Designing an antibody Fv against a PqqD family protein

The target is a PqqD family protein from Bacillaceae, possibly a single domain of it.

Target sequence: MFNKKKERNLLELVPLLANHVELQMKDGGKGVLIVQRANWAERFSIRFLKQPSFRTIQMDEYGTYALSQMKNDATVADLANAMSAHFGEDAEPVLPRLTKFIQILESQEWLVWKDE

The site combines a mostly helical patch, rich in hydrophobic and basic side chains, with a charged stretch near the target's N-terminus. The binder is an antibody Fv with a heavy chain (HC) and a light chain (LC).

Starting design: VH: EVKLQESGPSLVKPSQTLSLTCSVTGDSVTSNFWSWIRQFPGNRLEYMGFVILGGYPYYNPSLKSRISITRDTSKNQYYLDLNSVTTEDTAVYYCANNFFDYWGQGTTVTVSS VL: DIELTQSPATLSVTPGNSVSISCRASQSLDPSLFDQNLFWYQQKSHESPRLLIKYASTLASGIPSRFSGSGSGTDFTLSINSVETEDLAVYFCQQDHKSLYTFGGGTKLEIK

In silico complex, binder last:
Amino acid sequence: MFNKKKERNLLELVPLLANHVELQMKDGGKGVLIVQRANWAERFSIRFLKQPSFRTIQMDEYGTYALSQMKNDATVADLANAMSAHFGEDAEPVLPRLTKFIQILESQEWLVWKDE
Amino acid sequence: EVKLQESGPSLVKPSQTLSLTCSVTGDSVTSNFWSWIRQFPGNRLEYMGFVILGGYPYYNPSLKSRISITRDTSKNQYYLDLNSVTTEDTAVYYCANNFFDYWGQGTTVTVSS
Amino acid sequence: DIELTQSPATLSVTPGNSVSISCRASQSLDPSLFDQNLFWYQQKSHESPRLLIKYASTLASGIPSRFSGSGSGTDFTLSINSVETEDLAVYFCQQDHKSLYTFGGGTKLEIK
């Protein structure tokens, strides 16, 4: 049975950081994602292996800026335009780089879609 | 489980257009990036291009004047067209997903008179 | 274009010993989520490539822990600890900088 789900235009979707994820800005336009640990294996690591209650993920300036612009119901298209305006040619090709980044975040459950 | 399967002619004459189909099962062609990669005799791999979720294609600059990647959402397929082929286009052609963790089996295409 | 140079072109190893395969990039590859820098693949005879390592050092799903990746900048290494006979294959590195993918020339691992 083939999938009848209607094609979704990624550019029209509004991405949001998941509730357990926070962006912290650092010097030089780079930031860190703070991801709270919640599953059983992570709780085990906190209790018995002395791991912190959160994970930190280092971000480059492009990822940091993209995440910082996820506000005011910005669509993926809005983020792409903001990236182009801010970085110019250095961000190109913006669309494939940005959408791949967003898919990685979604696959980690660090990003959700508004109205989903 | 995602599965990719290439299909098309195994023999193409010089100057013709090579046209291949990738059939996708286990995922929607609209929900991922879908790539074409080829492997020449002697094992060298070359990325050819991909189509992203909105249907926008992006090509290796070395192929940009000859390549077209399109999709058909109703058939859950995407396609490679390579124009004006020469014997140097003889290769195994693979389709693959965004992160290259799913590859088709590959289809051998020989360009010969 | 970023060129990737793999060395050696061929390795021969006795099962149980360890090997390292080098991949050198023509310019620096910074590891980040936005540019996913470097990947390693295994290709056995008559098979398509299989992803081993992503983001220079992250083991792909289902890959044995005897495989590991390391490196940054221009110099990257795939290591295989305690090589097994099933590891007979060609190994490729691949870079992802600005979504312009290139592959190394491959390293053939032979089992003695």
């Amino acid at each position: 049975m083939f999938n009848k789900k209607k094609e979704r235009n990624l550019l029209e979707l509004v991405p949001l950081l998941a509730n357990h994820v926070e962006l912290q800005m650092k010097d030089g336009g780079k930031g860190v994602l703070i991801v709270q640990r919640a599953n059983w294996a992570e709780r085990f690591s906190i209790r018995f292996l002395k791991q912190p209650s959160f994970r930190t993920i280092q971000m480059d300036e492009y990822g940091t800026y993209a995440l910082s612009q996820m506000k005011n119901d910005a669509t993926v298209a809005d983020l792409a335009n903001a990236m182009s305006a801010h970085f110019g040619e250095d961000a190109e090709p913006v669309l494939p780089r940005l959408t791949k980044f967003i898919q990685i975040l979604e696959s980690q459950e660090w990003l959700v879609w508004k109205d989903e | 489980e995602v599965k990719l399967q290439e299909s098309g002619p195994s023999l193409v004459k010089p100057s013709q257009t090579l046209s291949l189909t990738c059939s996708v099962t286990g995922d929607s062609v609209t929900s991922n990036f879908w790539s074409w990669i080829r492997q020449f005799p002697g094992n060298r791999l070359e990325y050819m291009g991909f189509v992203i979720l909105g249907g926008y294609p992006y090509y290796n600059p070395s192929l940009k004047s000859r390549i077209s990647i399109t999709r058909d959402t109703s058939k859950n397929q995407y396609y490679l067209d390579l124009n004006s082929v020469t014997t140097e286009d003889t290769a195994v052609y693979y389709c693959a997903n965004n992160f290259f963790d799913y590859w088709g089996q590959g289809t051998t295409v020989t360009v010969s008179s | 274009d970023i060129e990737l140079t793999q060395s050696p072109a061929t390795l021969s190893v006795t099962p149980g010993n360890s090997v390292s395969i080098s991949c050198r990039a023509s310019q620096s590859l910074d590891p980040s989520l936005f540019d996913q820098n470097l990947f390693w693949y295994q290709q056995k005879s008559h098979e398509s490539p299989r992803l081993l390592i992503k983001y220079a050092s992250t083991l792909a799903s289902g890959i044995p822990s005897r495989f590991s990746g390391s490196g940054s900048g221009t110099d990257f290494t795939l290591s295989i600890n305690s090589v097994e006979t099933e590891d007979l294959a060609v190994y490729f590195c691949q870079q992802d900088h600005k979504s312009l993918y290139t592959f190394g020339g491959g390293t053939k691992l032979e089992i003695k």

Residues are numbered sequentially along each chain, not by an antibody convention. Binder residues carry HC or LC, and unprefixed residues belong to the target. All structures and binding outcomes here are computed, not measured. Each variant is built on and compared with the incumbent, the best design so far.

1. Q: What happens with HC Tyr58→Ile in CDR-H2 and LC Phe34→Val in CDR-L1? A: Predicted affinity falls sharply, and the starting design remains the incumbent. HC Tyr58 normally rests on Pro93 and Pro96, while LC Phe34 nestles among Tyr62, Met83, Arg97, Leu98 and Phe101. The variant cannot be placed reliably on the target. Smaller, branched side chains probably cover these surfaces less well than rings, though neither change is tested alone.

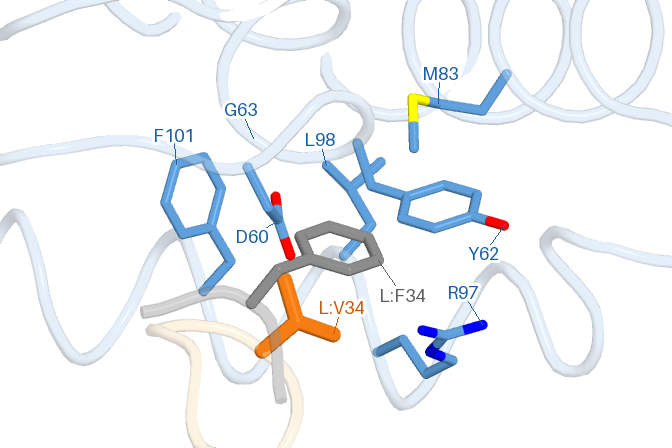
LC Phe34→Val near Tyr62, Met83, Arg97, Leu98 and Phe101, with the old side chain gray, the new one orange and target residues blue. Only one of the repeated predictions is pictured each time, with dashes for its possible hydrogen bonds; the discussion ignores those that don't recur across predictions.

2. Q: How does HC Ser28→Trp in CDR-H1 fare? A: It is expected to be a stronger binder and becomes the incumbent. The serine has no lasting contact, whereas tryptophan lies against Glu7 and hydrogen bonds to the Lys5 backbone. HC Asp27 also gains a salt bridge to Lys5, HC Ser31 a hydrogen bond to the Arg8 backbone, and HC Leu53 contact with Leu11. The large indole may steady the N-terminal stretch against this loop.

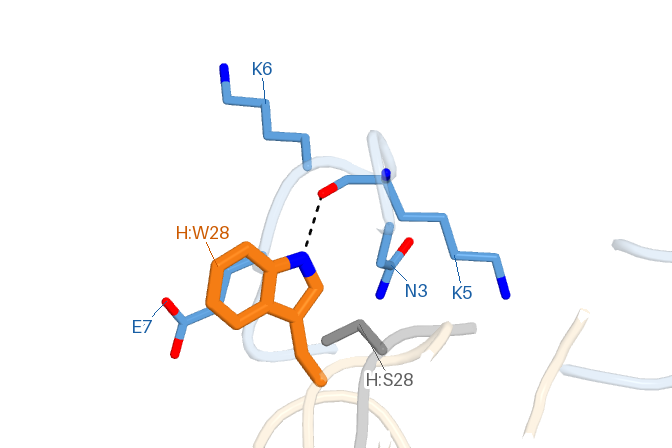
HC Ser28→Trp beside Asn3, Lys5, Lys6 and Glu7.

3. Q: What about HC Asn98→Leu in CDR-H3 with LC Lys98→Pro in CDR-L3? A: The variant ranks far worse and is dropped. HC Asn98 hydrogen bonds to Gln103 in the incumbent, and LC Lys98 leans on Arg97 despite their shared positive charge. No trustworthy complex emerges after the changes. Leucine's side chain cannot hydrogen bond and proline may distort its loop, so either could outweigh any relief from repulsion.

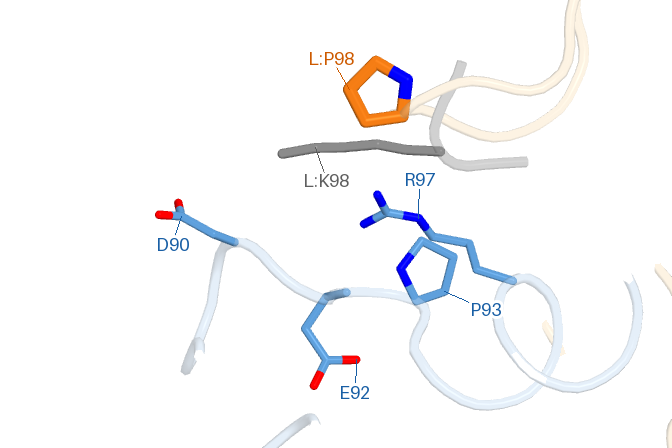
LC Lys98→Pro with Asp90, Glu92, Pro93 and Arg97.

4. Q: What comes of HC Thr30→Gln in CDR-H1 and LC Asp96→Leu in CDR-L3? A: Predicted affinity decreases, so the incumbent stays. Glutamine still touches Glu7 but trades threonine's hydrogen bond to it for one to the Lys5 backbone. HC Trp28 and HC Asp27 lose their hold on this stretch, although HC Arg71 pairs with Glu7. Leucine only grazes Lys100, where aspartate forms a salt bridge. Either disruption could account for the decline.

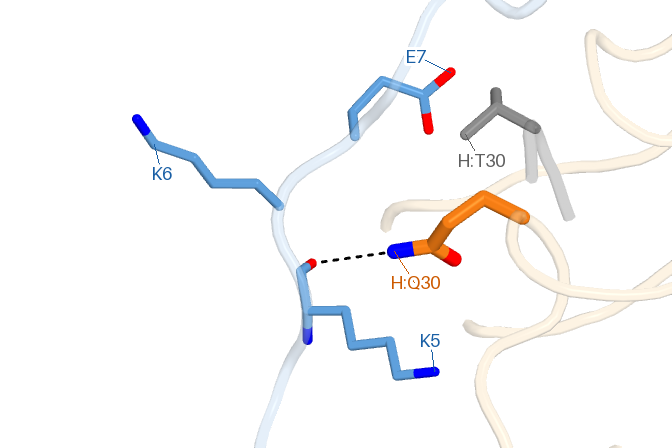
HC Thr30→Gln beside Lys5, Lys6 and Glu7.

5. Q: What does LC Ser99→Thr in CDR-L3 do? A: Predicted affinity is essentially unchanged, and the change is not kept. Serine skims Pro93, Pro96 and Arg97, while threonine, with its extra methyl group, settles on Pro96. LC Phe34 gains contact with Gly63, but LC Asp35 comes close to the similarly charged Asp60. These effects may be small or may cancel.

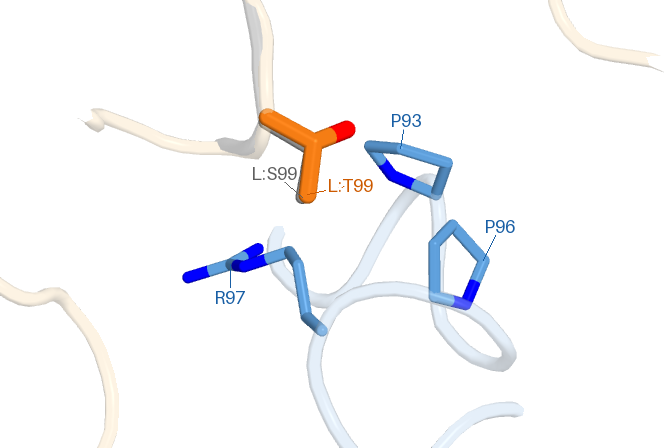
LC Ser99→Thr near Pro93, Pro96 and Arg97.

6. Q: How do HC Thr30→Ser and HC Asn32→Asp, both in CDR-H1, perform? A: Predicted affinity rises, and both enter the incumbent. Serine keeps the hydroxyl and its hydrogen bond to Glu7 while shedding threonine's packing there. At HC position 32, aspartate merely brushes Gln103, as asparagine does. The contacts do not explain the gain, and neither change can be credited alone.

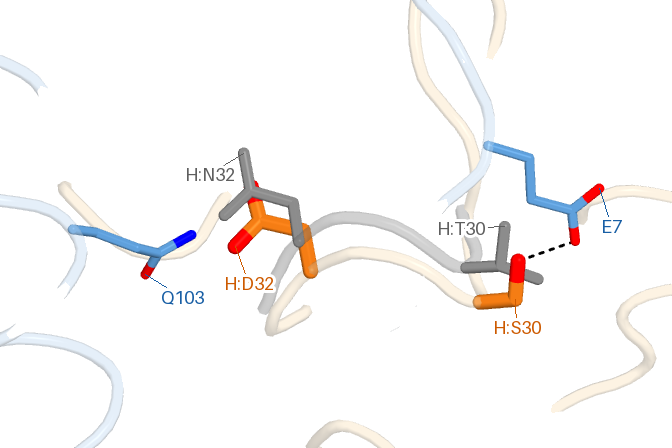
HC Thr30→Ser and HC Asn32→Asp with Glu7 and Gln103.

7. Q: And HC Ser30→Asp in the same loop? A: This is expected to be a weaker binder, so serine stays. The hydrogen bond to Glu7 disappears, leaving aspartate only glancing contact with Glu7 and Arg8, and HC Ser31 loses its bond to the Arg8 backbone. A carboxylate cannot replace the hydroxyl as a donor and probably repels the glutamate.

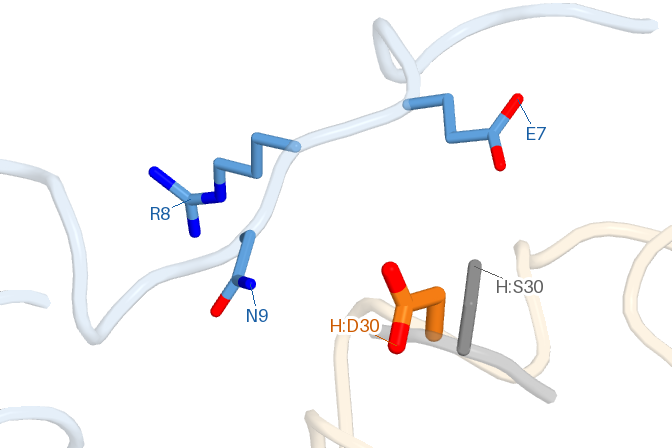
HC Ser30→Asp beside Glu7, Arg8 and Asn9.

8. Q: What is the effect of HC Leu53→Ile in CDR-H2? A: The variant ranks about the same and is set aside. Both isomers lie against Leu10 and Leu11, but isoleucine touches Asn9 instead of Thr99. HC Asp32 also gains a hydrogen bond to Gln103. This hydrophobic spot appears to accept either branching pattern.

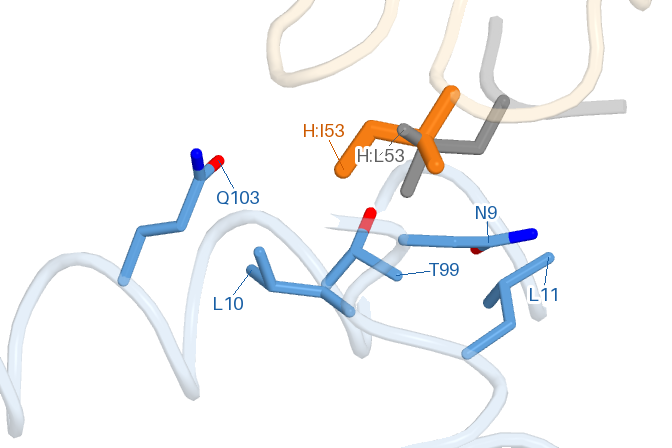
HC Leu53→Ile among Asn9, Leu10, Leu11, Thr99 and Gln103.

9. Q: What follows from HC Ser30→Asn in CDR-H1 with LC Tyr101→Trp in CDR-L3? A: The variant is less likely to bind, by the model, and the incumbent holds. Asparagine loses the hydrogen bond to Glu7 and only skirts Glu7, Arg8 and Asn9. Tryptophan presses against Lys100 without tyrosine's hydrogen bond to it. Each change removes a bonding hydroxyl, so both may contribute.

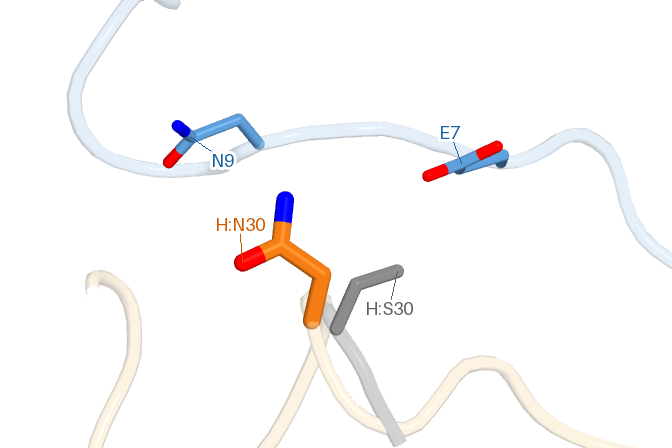
HC Ser30→Asn beside Glu7 and Asn9.

10. Q: How does HC Phe50→Ile in CDR-H2 do alongside LC Tyr101→Ile in CDR-L3? A: Predicted affinity decreases steeply, and neither change is kept. HC Phe50's contact with Pro96 and LC Tyr101's hydrogen bond to Lys100 both vanish, and neither isoleucine reliably meets the target. Gains elsewhere, such as LC Leu33 against Ile57, do not compensate. Isoleucine probably lacks the reach of the rings, though the cost of each change is unknown.

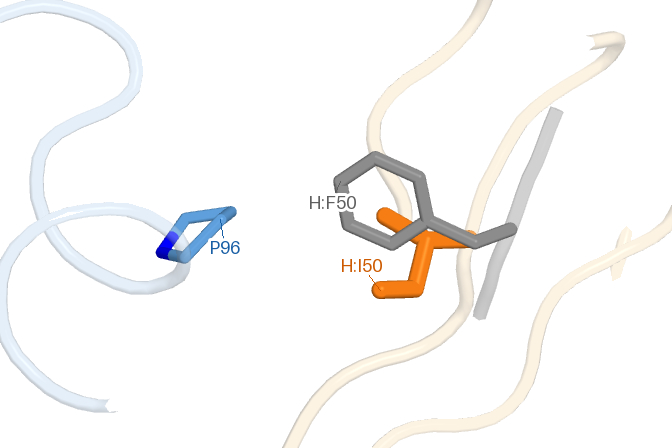
HC Phe50→Ile near Pro96.

11. Q: What about HC Ser31→Gln in CDR-H1 and HC Phe50→Tyr in CDR-H2? A: The variant ranks worse, leaving the incumbent in place. Glutamine preserves serine's packing and backbone hydrogen bond at Arg8, and tyrosine still covers Pro96. However, HC Asp27 and HC Trp28 lose their bonds to Lys5, even as HC Asp32 gains one to Gln103. The loss at Lys5 is a plausible cause but cannot be assigned to either change.

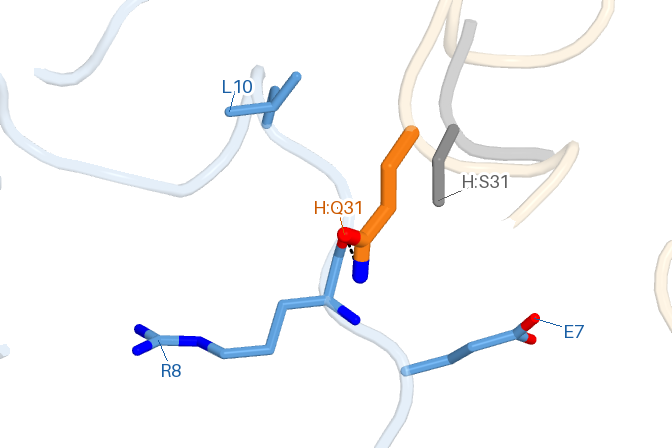
HC Ser31→Gln with Glu7, Arg8 and Leu10.

12. Q: What happens with LC Ser32→Gly and LC Gln36→Arg, both in CDR-L1? A: Predicted affinity holds roughly level, and the incumbent stays. Glycine gives up serine's hydrogen bond and packing at Asp60. Arginine loses glutamine's contact with Ile104 and finds no stable partner. The original contacts may contribute little, unless shifts such as LC Phe34 reaching Gly63 offset their loss.

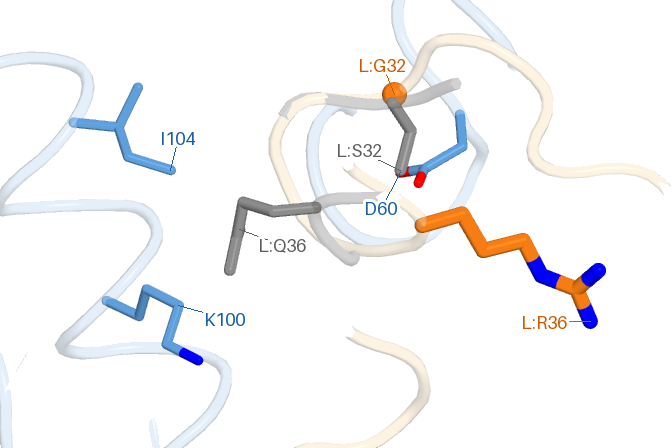
LC Ser32→Gly and LC Gln36→Arg with Asp60, Lys100 and Ile104.

13. Q: How does HC Phe33→Trp in CDR-H1 turn out? A: It is expected to be a weaker binder, so phenylalanine remains. Tryptophan keeps the packing on Pro96 and Thr99, extends it to Lys100 and hydrogen bonds to Thr99. These added contacts do not account for the decline. The larger ring may fit with some strain.

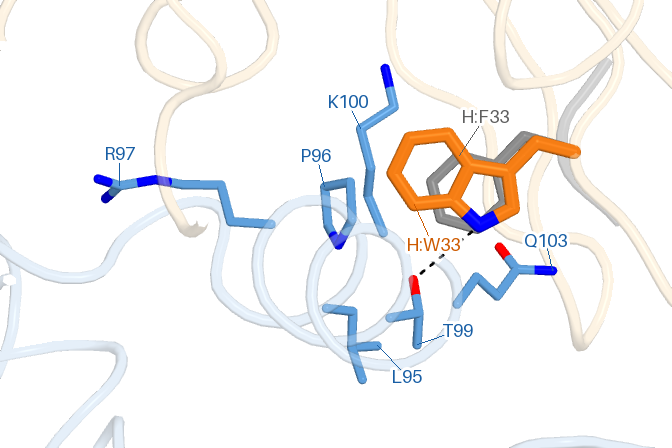
HC Phe33→Trp near Pro96, Thr99 and Lys100.

14. Q: What do HC Ile52→Phe and HC Gly54→Asn in CDR-H2 do? A: Predicted affinity increases, making this variant the incumbent. Phenylalanine retains isoleucine's contacts with Leu95 and Pro96 and also reaches Leu11 and Thr99, while HC Leu53 leaves Thr99. Asparagine lightly touches Leu11 and Leu95, where glycine has no consistent contact. HC Asp32 gains a hydrogen bond to Gln103, and LC Leu33 meets Ile104. Broader hydrophobic coverage may explain the gain, but the two changes are not separated.

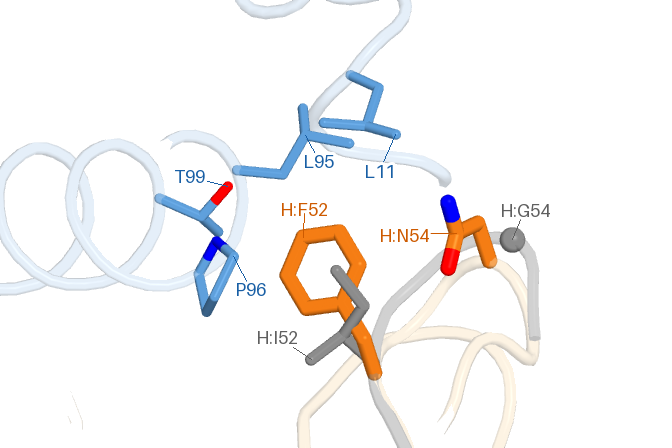
HC Ile52→Phe and HC Gly54→Asn among Leu11, Leu95, Pro96 and Thr99.

15. Q: What does HC Trp28→Ser, restoring the original CDR-H1 residue, do here? A: Predicted affinity falls, and tryptophan is retained. Serine loses the hydrogen bond to the Lys5 backbone and scarcely reaches Glu7. The bonds from HC Ser31 to Arg8 and HC Asp32 to Gln103 also disappear. Together with variant 2, this suggests that the indole supports contacts along the loop.

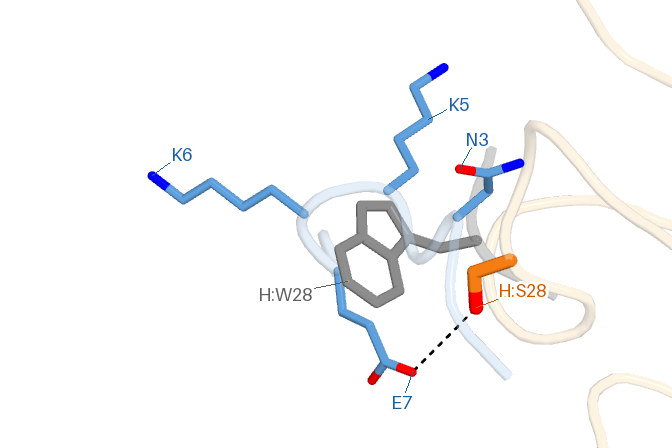
HC Trp28→Ser beside Asn3, Lys5, Lys6 and Glu7.

The best design overall is variant 14, carrying HC Ser28→Trp, HC Thr30→Ser, HC Asn32→Asp, HC Ile52→Phe and HC Gly54→Asn. It is expected to be a much stronger binder than the start, and its interface is modelled with confidence.

Final design: VH: EVKLQESGPSLVKPSQTLSLTCSVTGDWVSSDFWSWIRQFPGNRLEYMGFVFLNGYPYYNPSLKSRISITRDTSKNQYYLDLNSVTTEDTAVYYCANNFFDYWGQGTTVTVSS VL: DIELTQSPATLSVTPGNSVSISCRASQSLDPSLFDQNLFWYQQKSHESPRLLIKYASTLASGIPSRFSGSGSGTDFTLSINSVETEDLAVYFCQQDHKSLYTFGGGTKLEIK

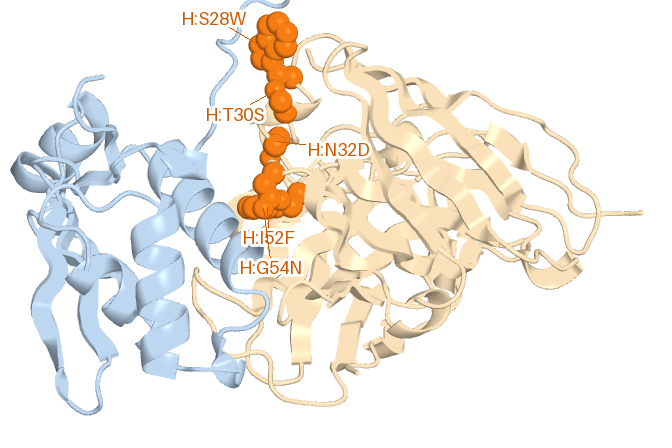
The whole final complex, with the target pale blue, the binder pale orange and side chains that differ from the start as orange spheres.

What does this target want from a binder? At the N-terminal stretch, the predictions favor tryptophan at HC position 28, the clearest single gain, and a small hydroxyl side chain at HC position 30 for Glu7. HC Asp27 and HC Ser31 add bonds to Lys5 and Arg8.

On the helical patch, they favor aromatic rings: HC Phe33, HC Phe50, HC Phe52 and HC Tyr58 around Pro96, HC Phe99 against Lys100 and Ile104, and LC Phe34 between Tyr62 and Phe101. Polar partners complete the site, with HC Asp32 and HC Asn98 for Gln103, LC Asp35 for Arg97, and LC Asp96 and LC Tyr101 for Lys100. Where these positions are varied, the evidence mostly comes from paired changes. HC position 53 accepts leucine or isoleucine, and LC position 99 serine or threonine.

The predictions argue against aspartate at HC position 30 and tryptophan at HC position 33. Less directly, they discourage replacing interface rings with small aliphatic side chains, removing partners of Lys100 or Gln103, and putting proline at LC position 98.